Student: What is the target, and where does the antibody sit on it?

Tutor: It is an archaeal glutaredoxin-like protein of the YruB family. The antibody's variable domains are modelled over a site made mostly of loops, with helices alongside. Nothing is measured in a lab: every structure and outcome here is computed.

Student: The target sequence is MTKEHKVSLYRTRSCIWCHKTAELFKEKGIKFKEVWVDQDHKAAQEMIKKSGQMGVPVIEIDGQIIVGYDVEAFKKLLKFN

The starting antibody, numbered sequentially along each chain, is VH: EVQLVESGGGLVQPGGSLRLSCAASEFNIDDYGISWVRQAPGKGLEWVSVILPGDVIRYADSVKGRFTISRDSSKNTLYLQMNSLRAEDTAVYYCARQDLGDSRMYWGQGTLVTVSS VL: DIQMTQPPSPLFASVGDRVTITCRASQSVFQFLAWYQQKPGKAPKLLIYKAFGLASGVPSRFSGSGSETEFTLTISSLQPDDFATYYCQQNKGGRYTFGQGTKVEIK

In silico complex, binder last:
Amino acid sequence: MTKEHKVSLYRTRSCIWCHKTAELFKEKGIKFKEVWVDQDHKAAQEMIKKSGQMGVPVIEIDGQIIVGYDVEAFKKLLKFN
Amino acid sequence: EVQLVESGGGLVQPGGSLRLSCAASEFNIDDYGISWVRQAPGKGLEWVSVILPGDVIRYADSVKGRFTISRDSSKNTLYLQMNSLRAEDTAVYYCARQDLGDSRMYWGQGTLVTVSS
Amino acid sequence: DIQMTQPPSPLFASVGDRVTITCRASQSVFQFLAWYQQKPGKAPKLLIYKAFGLASGVPSRFSGSGSETEFTLTISSLQPDDFATYYCQQNKGGRYTFGQGTKVEIK
Repeated sequence: MTKEHKVSLYRTRSCIWCHKTAELFKEKGIKFKEVWVDQDHKAAQEMIKKSGQMGVPVIEIDGQIIVGYDVEAFKKLLKFN
Repeated sequence: EVQLVESGGGLVQPGGSLRLSCAASEFNIDDYGISWVRQAPGKGLEWVSVILPGDVIRYADSVKGRFTISRDSSKNTLYLQMNSLRAEDTAVYYCARQDLGDSRMYWGQGTLVTVSS
Repeated sequence: DIQMTQPPSPLFASVGDRVTITCRASQSVFQFLAWYQQKPGKAPKLLIYKAFGLASGVPSRFSGSGSETEFTLTISSLQPDDFATYYCQQNKGGRYTFGQGTKVEIK
């Protein structure tokens, strides 16, 4: 029932959908790390390599990469499933 | 100001080869996604290829195996090597820089490639 | 690849009209959709990114809406400068595709 997940949110400061993702995770009590790719070139390249694209948000959940505000994927992989 | 200048277009026969260049200024091409997008006369926009930071490369199915995207960091220049050209490859070719995060594109002026006998 | 479908061209309108252009994706692109304006002999110009983000220098009469598979570009009051061709473009997963374009012409 209570699961610890390794969750990272790759985001930028101006990203509205990243903000919505962070707010959803906070509301649901999901622990996550925010990775600010607009401030860190190395982190940006890591995101691009893992996701194959440059857009945000990108969410990593236990090694699985989710591109975009994909609530159905979040439900399936996190506490919602 | 961000600038992208395409060159290398021209008239070429079917089956021939051509290399397009996209010279960038005011930014480092290693830090951005750079795409080739083409537009046949009187037709819509068609994405061709992209190179992203860390050398992540993708091609449209219509050009895969015939076109090669690359860059030369020392010249801050992107290339599109086009082989086995066909009449349907006739188009204005644009290079476009894609920003991190929001994927907005900043376009060059284009270079015309005509594939004809 | 994800196919993007726009209404047939041309779309006839008069100055002052509210103009809507729709774009449908063959599968969900979430919020990864952009709108471009193109005039003859010119490179495309970005209007809307991420479905509803207004690009710098774009008049506020332009707006975008939608998500997933259904998207709309709206011009609240058409101006003479707005007669042009409009393309939607998806950018989910790093393989881009464009709609075929919708040309807005004077009625």

What holds them together?

Tutor: In the model, heavy L52, P53 and L100 gather around target M54, and heavy G101 makes backbone hydrogen bonds with target M54 and V56. The light chain lies against target W17 and the stretch from V67 to D70. This is our current lead.

Student: Does heavy G101K weaken or strengthen binding to the target?

Tutor: Weakens, by prediction, so the lead stays. The lysine reaches target D38, but the backbone bonds to M54 and V56 vanish, and heavy P53 and L100 each lose a contact. Glycine probably permits a close approach that a long side chain prevents.

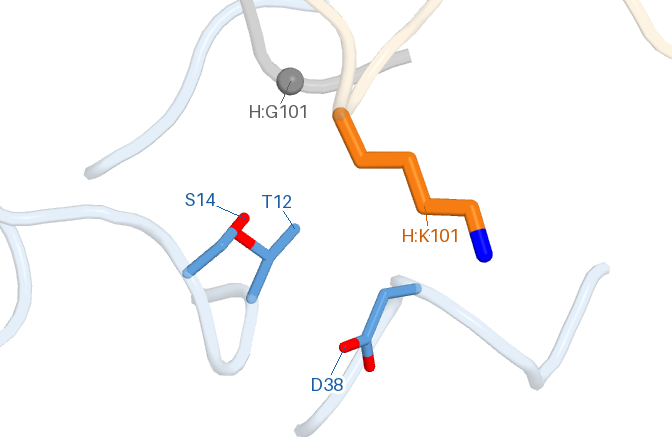
Heavy G101K near target T12, S14 and D38, with the old binder laid onto the new pose; close-ups show old side chains gray, new ones orange and target residues blue. Throughout, dashed lines are the polar contacts of just the one model drawn; the description keeps to bonds found in a majority of the models.

Student: Does light F52K strengthen the antibody's hold?

Tutor: No, predicted binding stays roughly where it was. The phenylalanine rests on target I16 and W17, while lysine finds no lasting partner, so that greasy contact seems dispensable. We keep the lead.

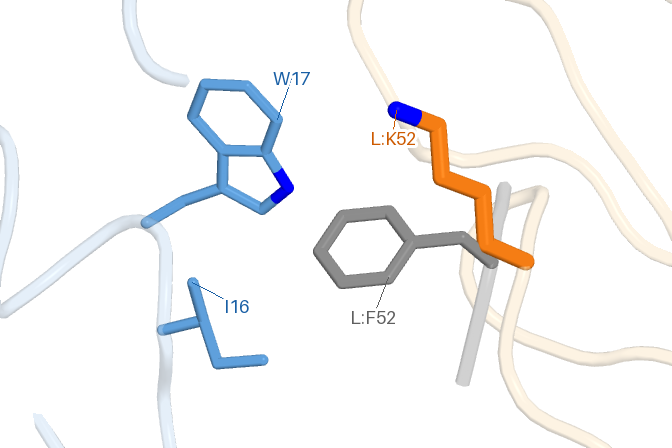
Light F52K beside target I16 and W17.

Student: Is binding better after light N91D, or not?

Tutor: Not better; unchanged in the model, so we leave it. Asparagine only grazes target Q53, and aspartate makes no steady contact.

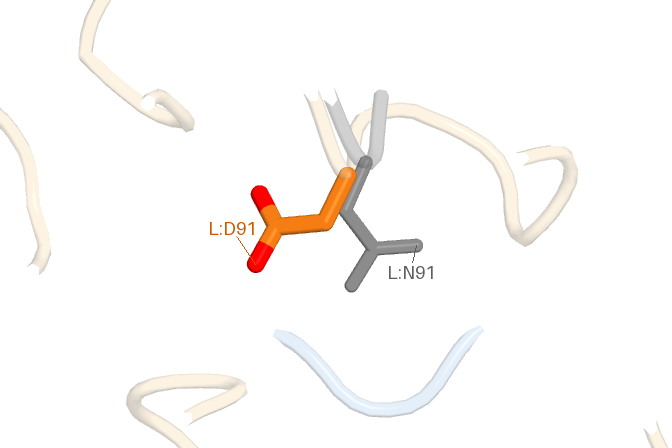
Light N91D, with no target residue close enough to draw.

Student: Does heavy G33A weaken or strengthen binding?

Tutor: Neither; the prediction is steady, and the lead stands. The added methyl settles against target M54, but heavy L52 loses its contact there, which may cancel any gain.

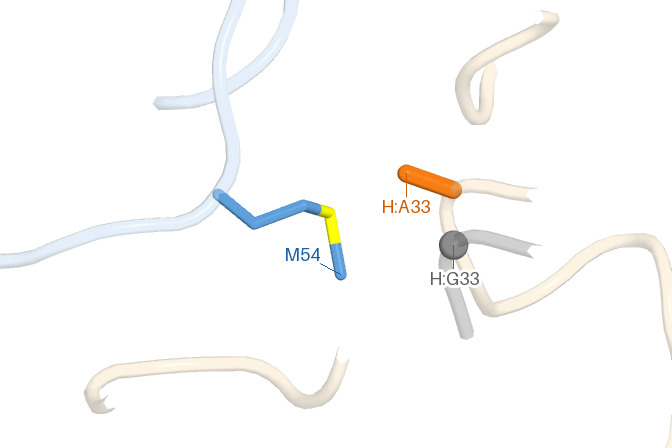
Heavy G33A beside target M54.

Student: Does light K92Y tighten the hold?

Tutor: Yes, it strengthens predicted binding and becomes the current lead. Lysine has no stable partner, whereas tyrosine lies against target V67. Its ring likely covers that nonpolar side chain better than a flexible, charged one can.

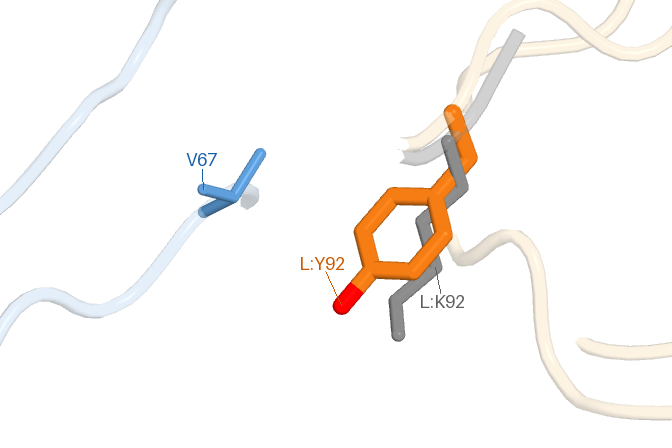
Light K92Y beside target V67.

Student: Is binding better after light F30Y + light Y92D?

Tutor: No, it's predicted to be far worse, and we drop both. Light position 30 still meets target D70, but the aspartate hardly reaches V67. A short, charged side chain seems a poor cover for valine, though the two swaps aren't separated.

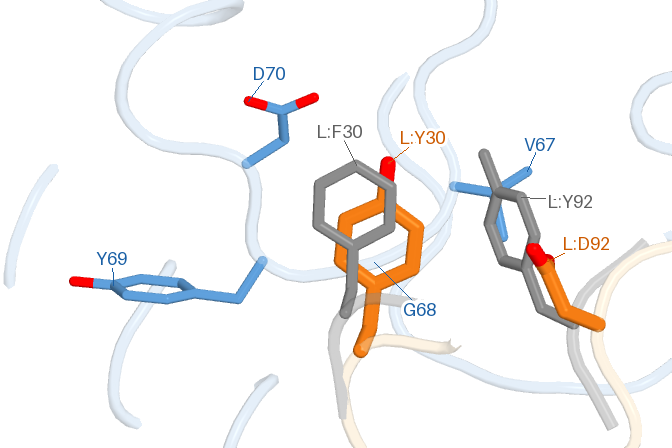
Light F30Y + light Y92D near target V67, G68, Y69 and D70.

Student: Does heavy D31E + light F52N weaken or strengthen it?

Tutor: Neither; computed binding holds steady, so the lead stays. Glutamate still touches target H41 but lacks aspartate's hydrogen bond, and asparagine gives up I16 and W17. Neither interaction looks essential.

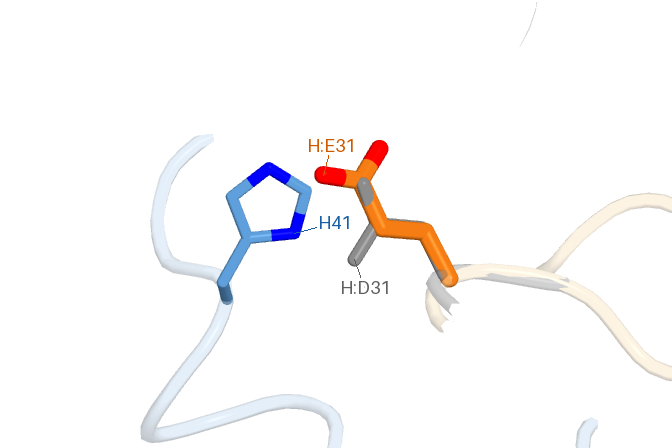
Heavy D31E beside target H41.

Student: Does heavy G33T + light F30W strengthen the hold?

Tutor: No, predicted binding gets much weaker, and we discard the pair. The model cannot place this antibody reliably, so there are no new contacts to read. Both swaps add bulk, near target M54 and D70 respectively, so crowding is possible but unproven.

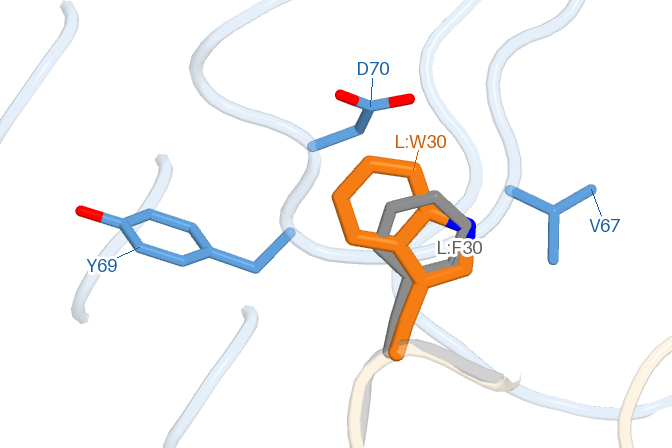
Light F30W near target V67, Y69 and D70, with the variant laid onto the earlier design's pose.

Student: Is binding better after heavy L52F + heavy Q98E, or not?

Tutor: Better, yes, by prediction, and both enter the current lead. Phenylalanine meets target I48, Q53 and M54, as leucine does. Heavy position 98 still just brushes M54, and heavy R58 loses its packing on G52. The ring may fill the space more fully, but the contacts don't explain the gain or assign it to either swap.

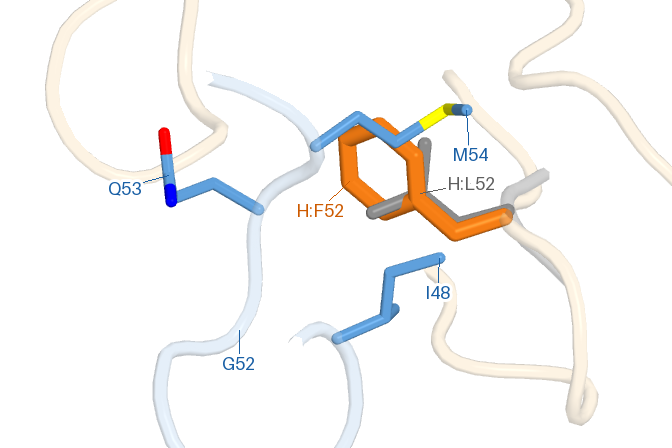
Heavy L52F among target I48, G52, Q53 and M54.

Student: Does heavy R58H + light F52I weaken or strengthen binding?

Tutor: Neither in the model, so we keep the lead. Histidine preserves arginine's hydrogen bond to the target G52 backbone, and heavy F52 and V56 close in on G52. Isoleucine loses target I16 and only skims W17.

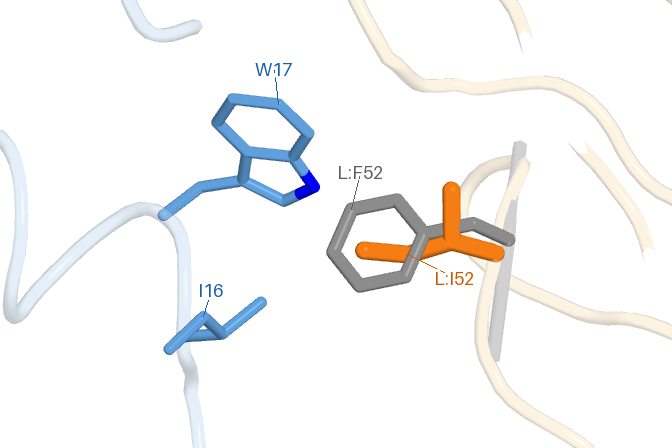
Light F52I beside target I16 and W17.

Student: Does light G93V improve the hold?

Tutor: No, predicted binding stays about level, and we pass on it. Valine, like glycine, merely grazes target G52 and Q53. Elsewhere, heavy D31 loses packing on H41, and light F32 on V56.

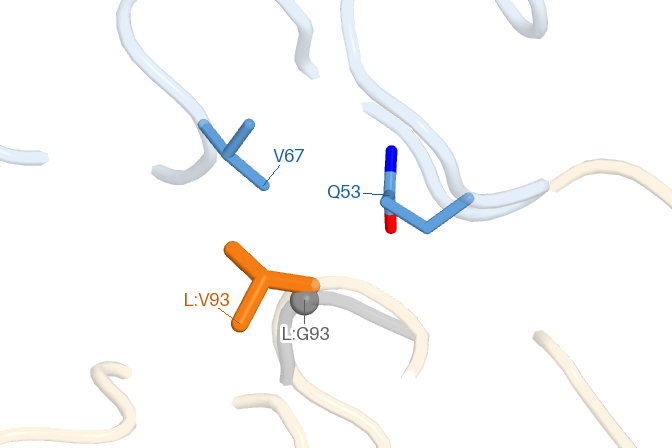
Light G93V near target Q53 and V67.

Student: Is binding better after heavy Y32L?

Tutor: Not better; the prediction is unchanged, as is the lead. Both side chains sit at the fringe of target M54, so little seems at stake.

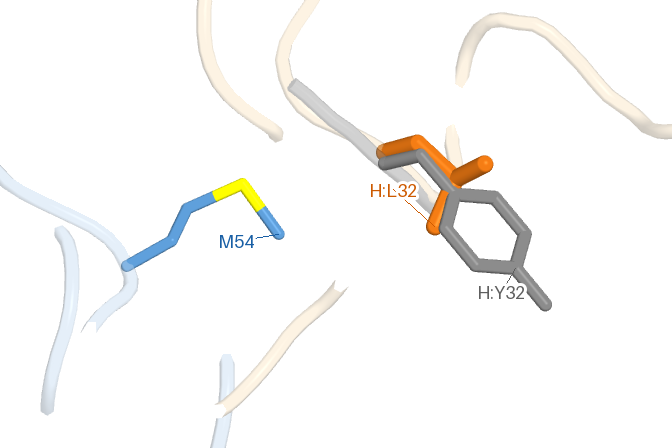
Heavy Y32L near target M54.

Student: Does heavy Y32W + light F32T weaken or strengthen binding?

Tutor: Weakens, the model says, so neither stays. Tryptophan gains contact with target M54, and heavy F52 with G52, but threonine loses the phenylalanine's hold on V56, V67 and G68. Losing that broad nonpolar cover is the likelier cause.

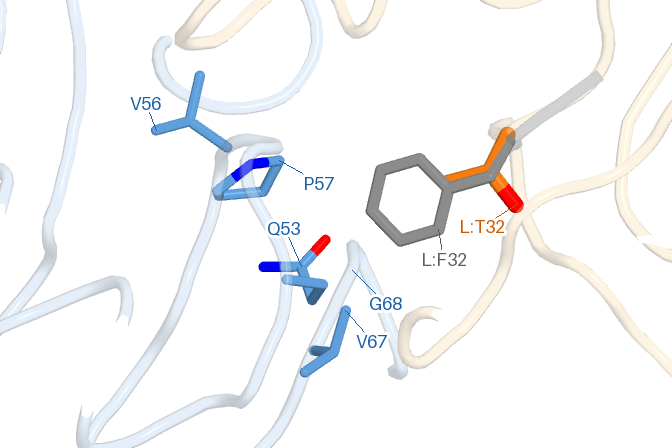
Light F32T near target Q53, V56, P57, V67 and G68.

Student: Does heavy F52L + light F30I strengthen the hold?

Tutor: No, computed binding stays roughly put, and so does the lead. Leucine keeps target M54 but loses I48 and Q53, while isoleucine adds G68 and Y69 to the D70 contact. Light K50 gains a backbone hydrogen bond to W17, and light F32 slips off V56. Gains and losses may balance.

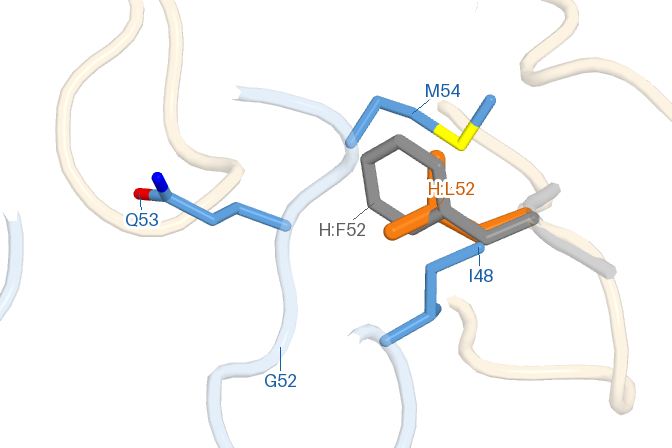
Heavy F52L among target I48, G52, Q53 and M54.

Student: Is binding better after heavy D31T, or not?

Tutor: Not better; it's predicted to be the same, so aspartate stays. Threonine gives up target H41 altogether and only brushes M54, while light F32 loses V56. The H41 contact appears optional.

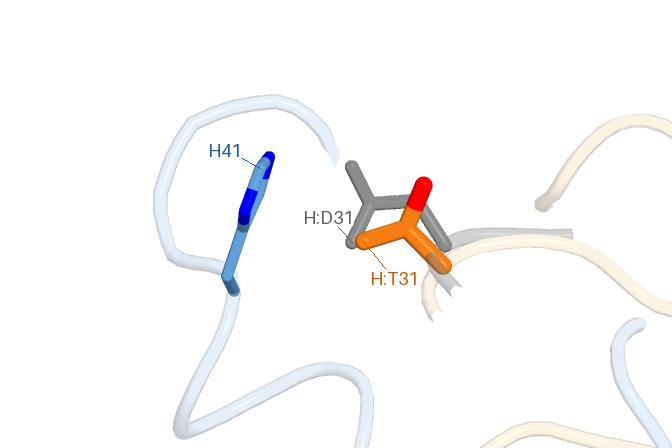
Heavy D31T near target H41.

Student: Does heavy L100S + heavy S103T weaken or strengthen binding?

Tutor: Weakens, and greatly in the prediction, so we drop both. Leucine nestles among target V37, A44 and M54; serine only grazes T12, V37 and M54. Heavy position 103 skims G55 either way. That points to an emptied hydrophobic patch, though the leucine swap isn't isolated.

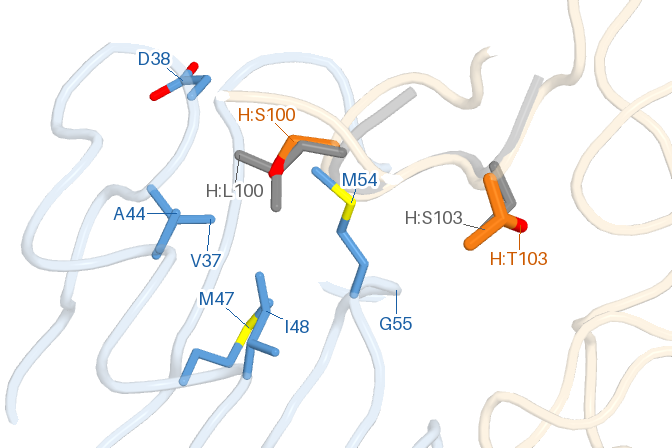
Heavy L100S + heavy S103T near target V37, A44, M54 and G55.

Student: Does heavy E98I + light F32H strengthen the hold?

Tutor: No, modelled binding gets weaker, and the lead stands. Isoleucine gains target M54, light F30 gains Y69, and light Y92 hydrogen-bonds to the V67 backbone. But histidine loses V67 and scarcely reaches V56 and G68. Like threonine, it may be too polar or small to replace phenylalanine, although removing the glutamate could matter too.

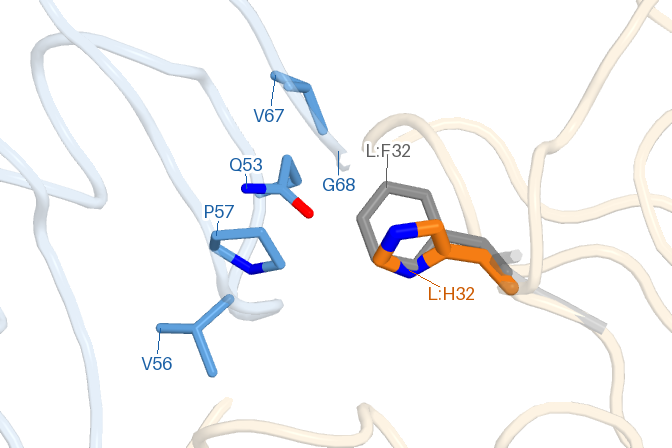
Light F32H near target Q53, V56, P57, V67 and G68.

Student: Is binding better after heavy G54A + heavy S103N, or not?

Tutor: Better, yes, in the prediction, and both join the current lead. Glycine only brushes target Q45, whereas alanine's methyl rests against Q45 and K49 on a helix. Asparagine grazes M54 as well as G55, and light F32 loses V56. The methyl is a plausible source of the gain, but neither swap appears alone.

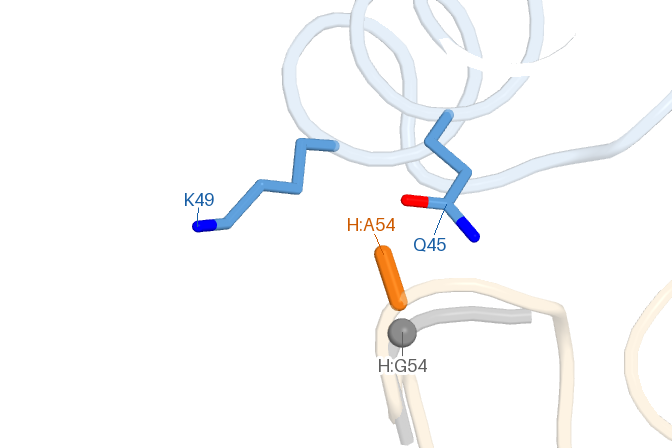
Heavy G54A beside target Q45 and K49.

Student: Which design is best overall?

Tutor: That one, carrying heavy L52F + G54A + Q98E + S103N and light K92Y. Its modelled interface is confident, and it is predicted to bind far better than the start.

Its sequence is VH: EVQLVESGGGLVQPGGSLRLSCAASEFNIDDYGISWVRQAPGKGLEWVSVIFPADVIRYADSVKGRFTISRDSSKNTLYLQMNSLRAEDTAVYYCAREDLGDNRMYWGQGTLVTVSS VL: DIQMTQPPSPLFASVGDRVTITCRASQSVFQFLAWYQQKPGKAPKLLIYKAFGLASGVPSRFSGSGSETEFTLTISSLQPDDFATYYCQQNYGGRYTFGQGTKVEIK

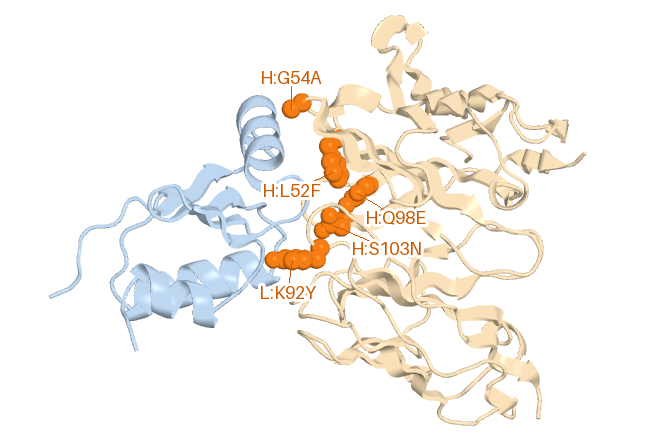
The final complex, with the target pale blue, the binder pale orange and side chains that differ from the start as orange spheres.

Student: So what does this target want from a binder?

Tutor: The predictions favor nonpolar cover on two patches. Around target M54, that means heavy L100 against V37 and A44, and phenylalanine or leucine at heavy 52, with heavy G101 allowing backbone bonds to M54 and V56. Around target V67, it means aromatic rings at light 32 and 92. Heavy A54, E98 and N103 belong to favored pairs, without individual credit. Heavy 31 and light 52 tolerate varied side chains.

The predictions argue against lysine at heavy 101 and, from paired swaps, against small or polar replacements at heavy 100 and light 32, aspartate at light 92, and enlarging heavy 33 and light 30 together. Extra contact with target M54 does not by itself promise better predicted binding.